# Shaping a nanobody against a Bradyrhizobium DUF6894 protein

The target is a DUF6894 family protein from Bradyrhizobium, possibly just one domain of it, and the binder is a 125-residue nanobody. Every structure and outcome here comes from computer prediction, with nothing measured at the bench.

Target sequence: MEHAARLGILELMPKYFFHVHSAKPSHDEVGEDLPDDETAWRAATRLVGEVMRDINGKFRPGQDWSLEVTNEARKPIYFITIGSRKLA

Starting nanobody: QVQLVESGGGSVQAGGSLRLSCAASGYTLSDLNTGWFRQAPGKEREGVAALNRNIGLTYYADSVKGRFTVSLDNAKNTVYLQMNSLKPEDTALYYCAATSKNQIFWFKPERYDYWGQGTQVTVSA

The predicted pose of the binder on its target:
């Protein structure tokens, strides 16, 4: 195993952080080792789904909710926002 | 403060069944995401089963699918792990874990805030 540079990449996965911005925010200090940005995006969409089910109707019209994914350099790479409104 | 106490471990022959219990105090379990983890000697702690606090969605490691079932009894504030068709490789110290945080990383121990002390399961050939 003498592909240290390539093997280092294969043995060390990028780390991604999933931050929730809402009335009850959640800053992610743990992070998740994922192979690439696409995997992080899929994880983000799953997290959004779980949150929406978890609030059980507590997400009211007009409330803002968003999820920000940052990479290991702490740069934002994805942003999902969920808005809603009451009509009449 | 949340306290988790596991029980129901023991010795059983291969093919047998056990039901583990995790009784909680200090918090209502239906408001917590819960997971079962196990650790065999010389191995890393691994996720076995988990219960999403929302509507009881459940998740299982491939190695236990179809054999293990997690459930919640709200009245007793207790989560169960029913283990059927047990195999010697299921031998491990089993831990109950819980968190109030939303998550999708069900089998990452670092995502859980509260832990029991574990209950031993031994499956003899």
């Amino acid at each position: 195993m003498e592909h240290a540079a390539r093997l280092g990449i294969l043995e060390l996965m990028p780390k991604y952080f999933f931050h929730v911005h809402s009335a009850k925010p959640s800053h992610d200090e743990v992070g998740e080792d994922l192979p690439d940005d696409e995997t992080a995006w899929r994880a983000a969409t799953r997290l959004v789904g779980e949150v929406m089910r978890d609030i059980n109707g507590k997400f009211r019209p007009g409330q803002d909710w968003s999820l920000e994914v940052t990479n290991e350099a702490r740069k934002p790479i994805y942003f999902i926002t969920i808005g809603s409104r009451k009509l009449a | 403060q949340v306290q988790l106490v596991e029980s129901g471990g023991g010795s059983v022959q291969a093919g047998g069944s056990l039901r583990l219990s995790c009784a909680a105090s200090g918090y209502t379990l239906s408001d917590l995401n819960t997971g079962w983890f196990r650790q065999a000697p010389g191995k890393e702690r691994e996720g076995v089963a988990a219960l999403n606090r929302n509507i009881g969605l459940t998740y299982y490691a491939d190695s236990v699918k179809g054999r293990f079932t997690v459930s919640l009894d709200n009245a007793k504030n207790t989560v169960y792990l029913q283990m059927n068709s047990l195999k010697p490789e299921d031998t491990a110290l089993y831990y109950c874990a819980a968190t109030s945080k939303n998550q999708i990383f069900w089998f990452k121990p670092e995502r859980y805030d509260y832990w029991g002390q574990g209950t031993q399961v031994t499956v003899s050939a």

Residues are numbered sequentially along each chain, without an antibody numbering scheme.

The starting design sits on two loops. CDR2 meets the end of a target helix, where the binder's Asn52 and Tyr59 hydrogen-bond to Glu50, and the binder's Arg53 forms a salt bridge with the target's Asp54. In CDR3, Ile104 lies along that helix and Phe105 reaches the target's Phe18 on a strand. The binder's Lys108 and Arg111 face an acidic target loop running from Asp28 to Glu32.

Each design edits the current lead, the best sequence so far. All edits are to the binder.

## Design 1

Asn52 to Ser, Leu57 to Arg and Phe105 to Ser come together, and the variant's predicted grip on the target is tighter than before.

Ser105 trades the ring's packing on the target's Phe18, Glu32 and Ala43 for a hydrogen bond to Glu32, while the binder's Ile104 picks up Phe18 and Glu32. Ser52 loses the bond to the target's Glu50, and Arg57 lies against the target's like-charged Arg53. No single edit can take the credit, and all three enter the current lead.

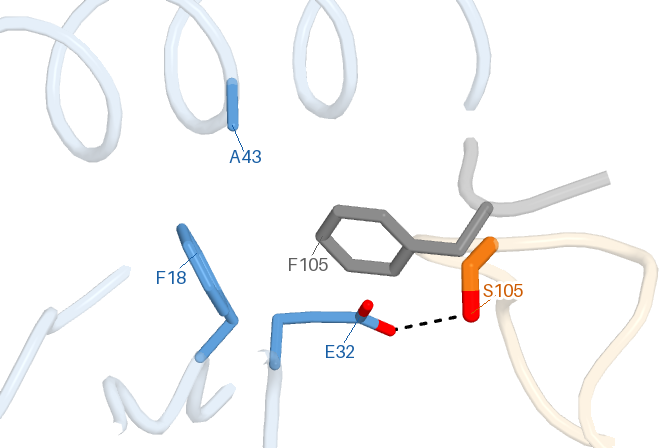
Phe105 to Ser, with the old side chain in gray, the new one in orange and the target's Phe18, Glu32 and Ala43 in blue. Each close-up shows one of several predicted models, with close polar atoms joined by dashes; the text counts only contacts that most of the models share.

## Design 2

Ser52 to Phe is expected to leave the complex about as stable as it was.

Neither side chain holds a steady contact with the target, which may explain the tolerance for such a change in size. The current lead keeps Ser52.

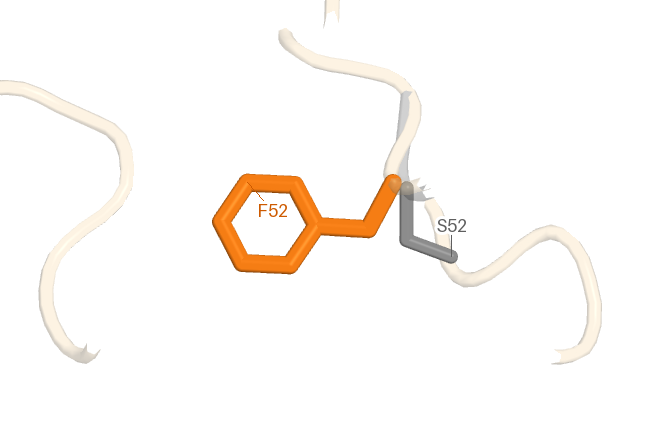
Ser52 to Phe, with the old binder laid onto the new pose and no target residue near enough to draw.

## Design 3

After Ile104 to Ser, predicted binding falls sharply.

The isoleucine rests against the target's Phe18, Glu32, Ala43 and Leu47, a largely hydrophobic patch between strand and helix. A small polar serine probably cannot cover it, and the variant has no reliable placement on the target. Ile104 stays.

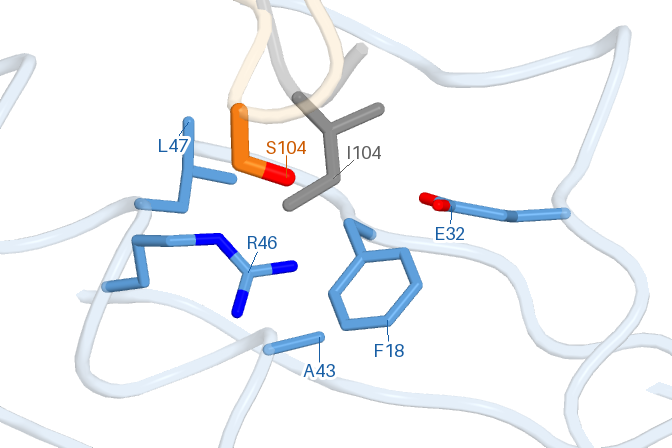
Ile104 to Ser, beside the target's Phe18, Glu32, Ala43, Arg46 and Leu47.

## Design 4

The thing to know about Arg111 to Asn is that it greatly weakens the modelled interaction.

This CDR3 arginine forms salt bridges with the target's Asp28 and Glu32, leans on Val30 and hydrogen-bonds to the backbone of Gly31. Asparagine is shorter and neutral, so it likely cannot span those partners. No trustworthy pose emerges, and the edit is dropped.

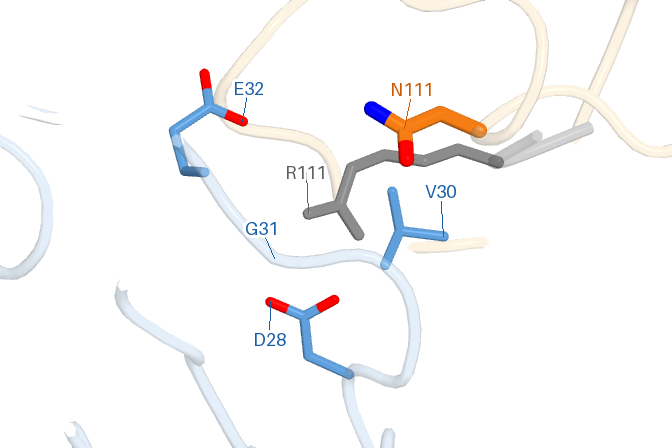
Arg111 to Asn, at the target's Asp28, Val30, Gly31 and Glu32.

## Design 5

The Ile55 to Ser variant has a much tighter predicted grip.

In CDR2, the isoleucine only packed against the target's Arg53. Serine keeps that contact and adds packing and a hydrogen bond to Glu50, so a small hydroxyl seems to suit this charged stretch of helix.

Three neighboring contacts appear too: the binder's Ser52 bonds to the target's Glu50, the binder's Arg53 backbone bonds to the target's Asn56, and the binder's Asn54 meets the target's Val51. This suggests that CDR2 as a whole has resettled. Ser55 joins the current lead.

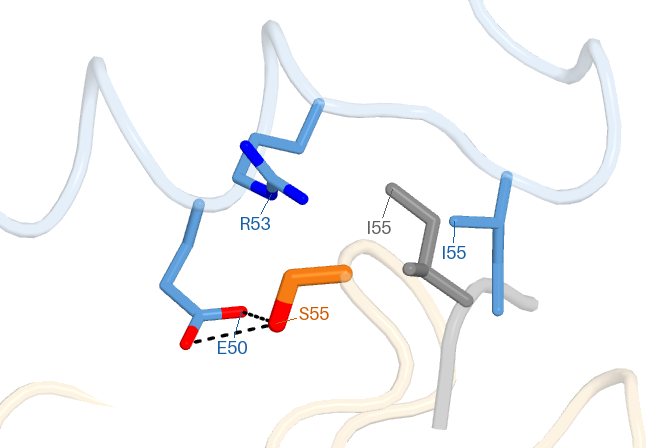
Ile55 to Ser, with the old binder laid onto the new pose, near the target's Glu50, Arg53 and Ile55.

## Design 6

Together, Ser30 to Asn and Ser105 to Gly are expected to weaken the complex severely.

In CDR1, Ser30 grazed the target's Asn56, and its replacement finds no lasting partner. Gly105 keeps a backbone hydrogen bond to the target's Glu32 but has no hydroxyl to make the second. CDR2 also sheds contacts. The blame cannot be divided, and neither edit is kept.

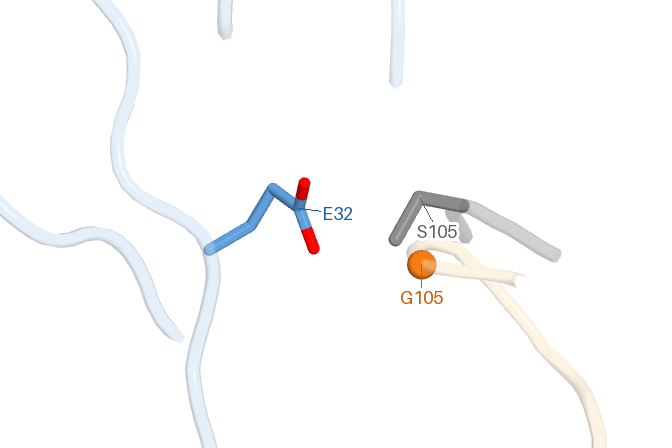
Ser105 to Gly, next to the target's Glu32.

## Design 7

Predicted binding after Gly56 to Glu is much reduced.

The glycine only brushed the target's Ile55, whereas glutamate packs against the target's Arg53 and forms a salt bridge with it. Yet the three neighboring CDR2 contacts gained in design 5 disappear. The loop may need glycine's flexibility or small size to sit that way, so a new charge pair can cost more than it brings. Gly56 remains.

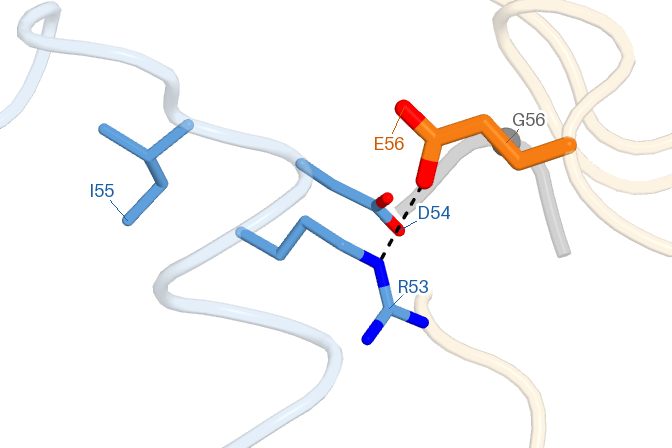
Gly56 to Glu, with the target's Arg53, Asp54 and Ile55.

## Design 8

Trp106 to Val takes a heavy toll on the modelled interaction.

This CDR3 tryptophan hardly reaches the target's Glu50, and valine makes no steady contact, so direct contacts do not explain the drop. The same three CDR2 contacts vanish, hinting that the large ring supports the binder's own loops. The current lead keeps it.

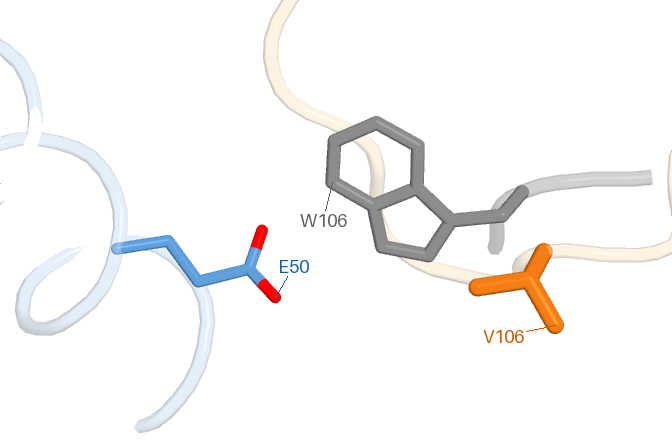
Trp106 to Val, near the target's Glu50.

## Design 9

With Ser30 to Ile, Asn102 to Leu and Arg111 to Leu, the predicted grip is far looser.

Ile30 gains packing and a backbone hydrogen bond with the target's Asn56. Leu102, in CDR3, extends its contact from the target's Leu47 to Val20 and Val51. Leu111 keeps the target's Val30 but loses both salt bridges and the Gly31 bond. Given design 4, losing the arginine is the likeliest cause, though the edits are not separated here. None carries forward.

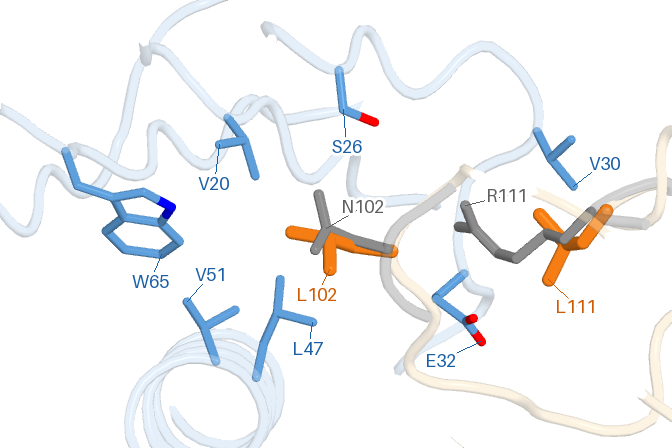
Asn102 to Leu and Arg111 to Leu, among target residues including Val20, Val30, Glu32, Leu47 and Val51.

## Design 10

Ser52 to Arg is expected to weaken the complex.

In the current lead, Ser52 hydrogen-bonds to the target's Glu50. Arginine forms salt bridges with both Glu50 and Asp54, but the binder's Asn54 loses its contact with the target's Val51 and its backbone bond with Asp54. The long side chain may push the loop out of place. Phenylalanine was tolerated here, but that was before Ser55, when position 52 had no steady partner. The serine stays.

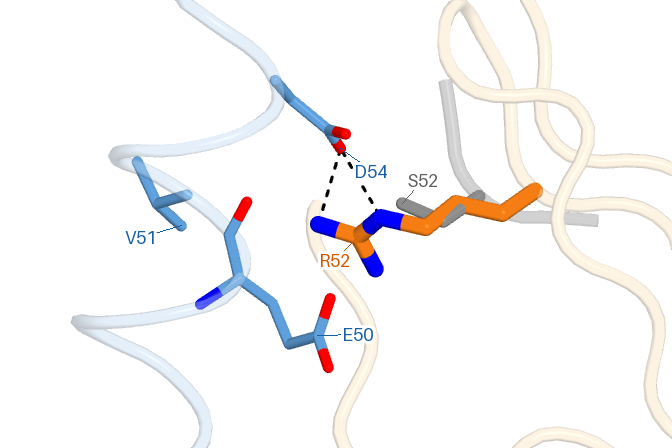
Ser52 to Arg, facing the target's Glu50, Val51 and Asp54.

## Design 11

After Ser30 to Thr and Gly56 to Trp, computed binding drops steeply.

Thr30 has no stable contact, while Trp56 lies against the target's Arg53 and Asp54. The three CDR2 contacts lost with Glu56 go missing again. That fits a preference for glycine at 56, although Thr30 may contribute. Both edits are discarded.

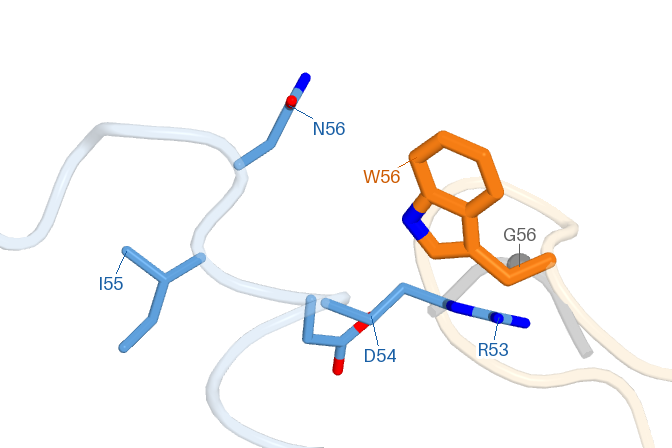
Gly56 to Trp, alongside the target's Arg53, Asp54, Ile55 and Asn56.

## Design 12

What matters about Ile104 to Ala is that it badly weakens the predicted interaction.

The isoleucine touches the target's Phe18, Glu32 and Leu47, and with alanine the model cannot place the binder with confidence. Since a small nonpolar residue fails as serine did, the patch appears to need hydrophobic bulk. Ile104 is retained.

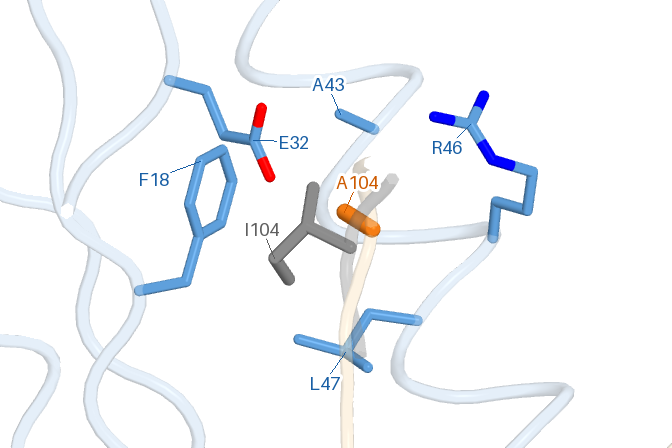
Ile104 to Ala, by the target's Phe18, Glu32, Ala43, Arg46 and Leu47.

## Design 13

The Asn54 to Ser variant's modelled grip is looser than before.

The asparagine touches the target's Val51 and makes backbone-to-backbone hydrogen bonds with the target's Asp54 and Ile55. Serine instead bonds to Glu50 and touches the target's Arg53, while the binder's Ser55 and Tyr59 lose their own Glu50 bonds. The loop seems to shift into a poorer arrangement, and the edit is set aside.

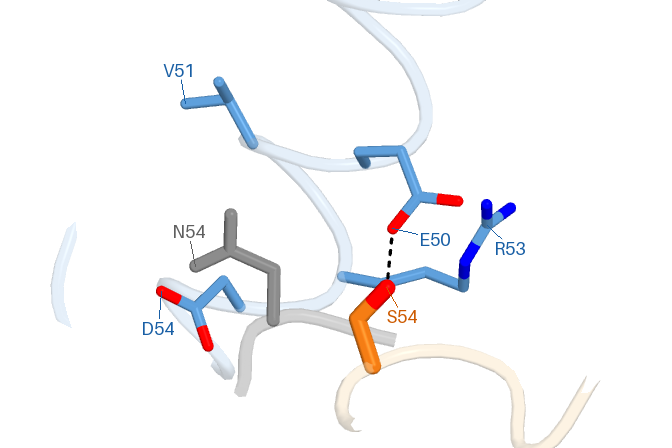
Asn54 to Ser, with the target's Glu50, Val51, Arg53 and Asp54.

## Design 14

Tyr59 to Arg is predicted to make the complex less stable.

At the edge of CDR2, a hydrogen bond to the target's Glu50 becomes a salt bridge, but the three neighboring contacts from design 5 are lost again. As at position 52, giving Glu50 an arginine apparently does not repay the disturbance. Tyr59 stays.

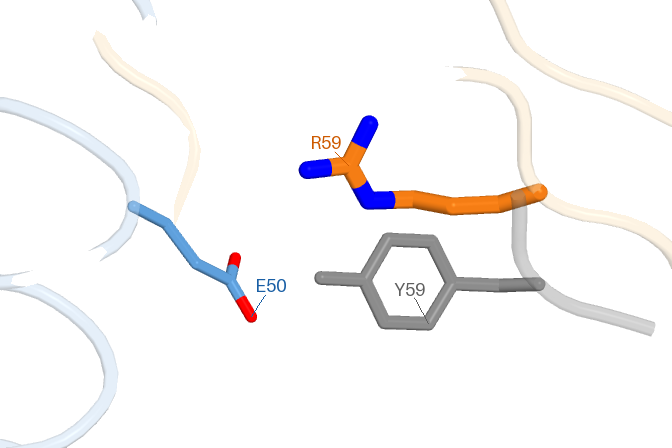
Tyr59 to Arg, opposite the target's Glu50.

## Design 15

Binding after Arg111 to Ala is computed to be far weaker.

A methyl group offers neither charge nor side-chain hydrogen bonds to the target's Asp28 to Glu32 loop, which plausibly explains why no dependable pose is found. The current lead is unchanged.

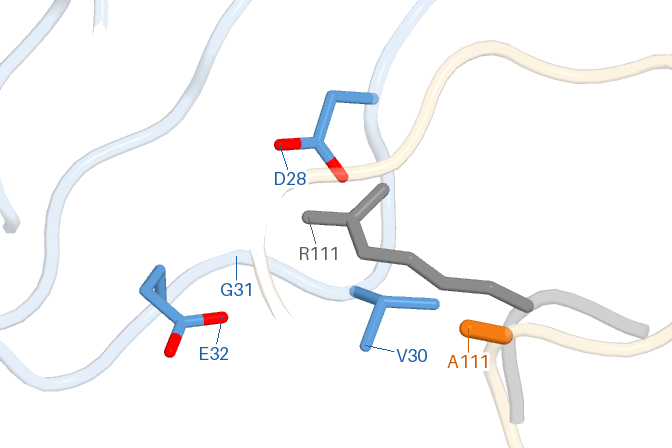
Arg111 to Ala, near the target's Asp28, Val30, Gly31 and Glu32.

## Design 16

The thing to know about Asn54 to Arg with Asn102 to Asp is that the pair strengthens the predicted interaction.

Arg54 keeps the contact with the target's Val51 and the backbone bond with the target's Ile55, and adds packing on Glu50 and Asp54 plus a salt bridge to Asp54. Asp102 exchanges contact with the target's Leu47 for a hydrogen bond to Trp65, on a strand. Here the new charge arrives with CDR2's Glu50 bonds intact, which may be why it fits. Either edit could be responsible, and both enter the current lead.

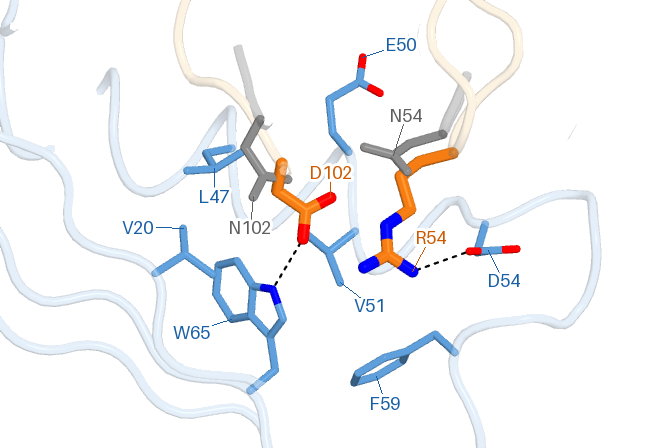
Asn54 to Arg and Asn102 to Asp, with target residues including Leu47, Glu50, Val51, Asp54 and Trp65.

## Design 17

The Arg111 to Ser variant has a far looser predicted grip.

Once more there is no convincing pose. A short hydroxyl seems unable to replace the arginine's salt bridges to the target's Asp28 and Glu32, even with the edits from design 16 in place. Arg111 stays.

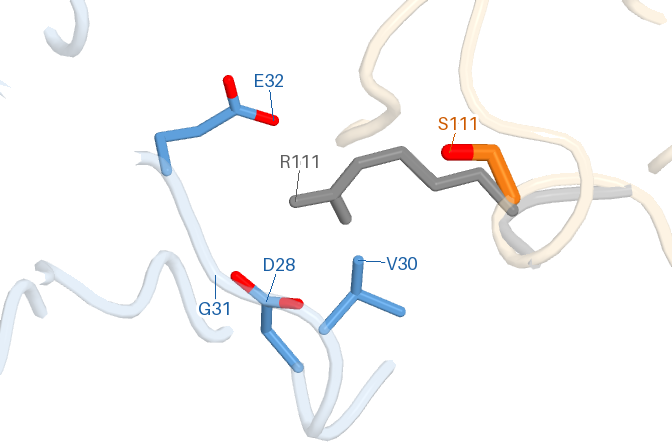
Arg111 to Ser, with the variant laid onto the earlier design's pose, by the target's Asp28, Val30, Gly31 and Glu32.

## The resulting nanobody

Design 16 is the best overall, with a confidently modelled interface and much stronger predicted binding than the start. It carries Asn52 to Ser, Asn54 to Arg, Ile55 to Ser, Leu57 to Arg, Asn102 to Asp and Phe105 to Ser.

Final sequence: QVQLVESGGGSVQAGGSLRLSCAASGYTLSDLNTGWFRQAPGKEREGVAALSRRSGRTYYADSVKGRFTVSLDNAKNTVYLQMNSLKPEDTALYYCAATSKDQISWFKPERYDYWGQGTQVTVSA

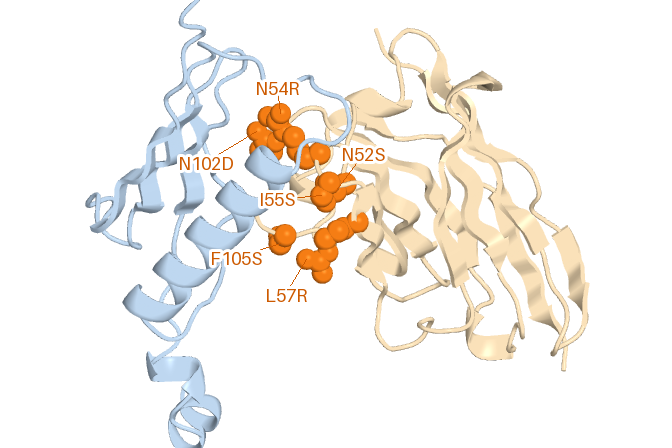
The whole final complex, with the target in pale blue, the binder in pale orange and side chains that differ from the start as orange spheres.

## What this target wants

The predictions favor two CDR3 anchors. Binder position 104 wants a substantial hydrophobic side chain, such as isoleucine, over the target's Phe18 and Leu47. Position 111 wants arginine's length and positive charge across the target's Asp28 and Glu32, with the binder's Lys108 and Ser105 also engaging Glu32.

In CDR2, they favor hydroxyls around the target's Glu50, supplied by Ser52, Tyr59 and Ser55, the last giving the clearest gain from a single edit. The binder's Arg54 and Asp102, facing the target's Asp54 and Trp65, are supported only as a pair.

The predictions argue against shrinking either anchor, replacing Gly56 or trimming Trp106, even though those last two scarcely touch the target. They also discourage serine at 54 and arginine at 52 or 59. On this surface, an added salt bridge appears worthwhile only when the surrounding contacts survive.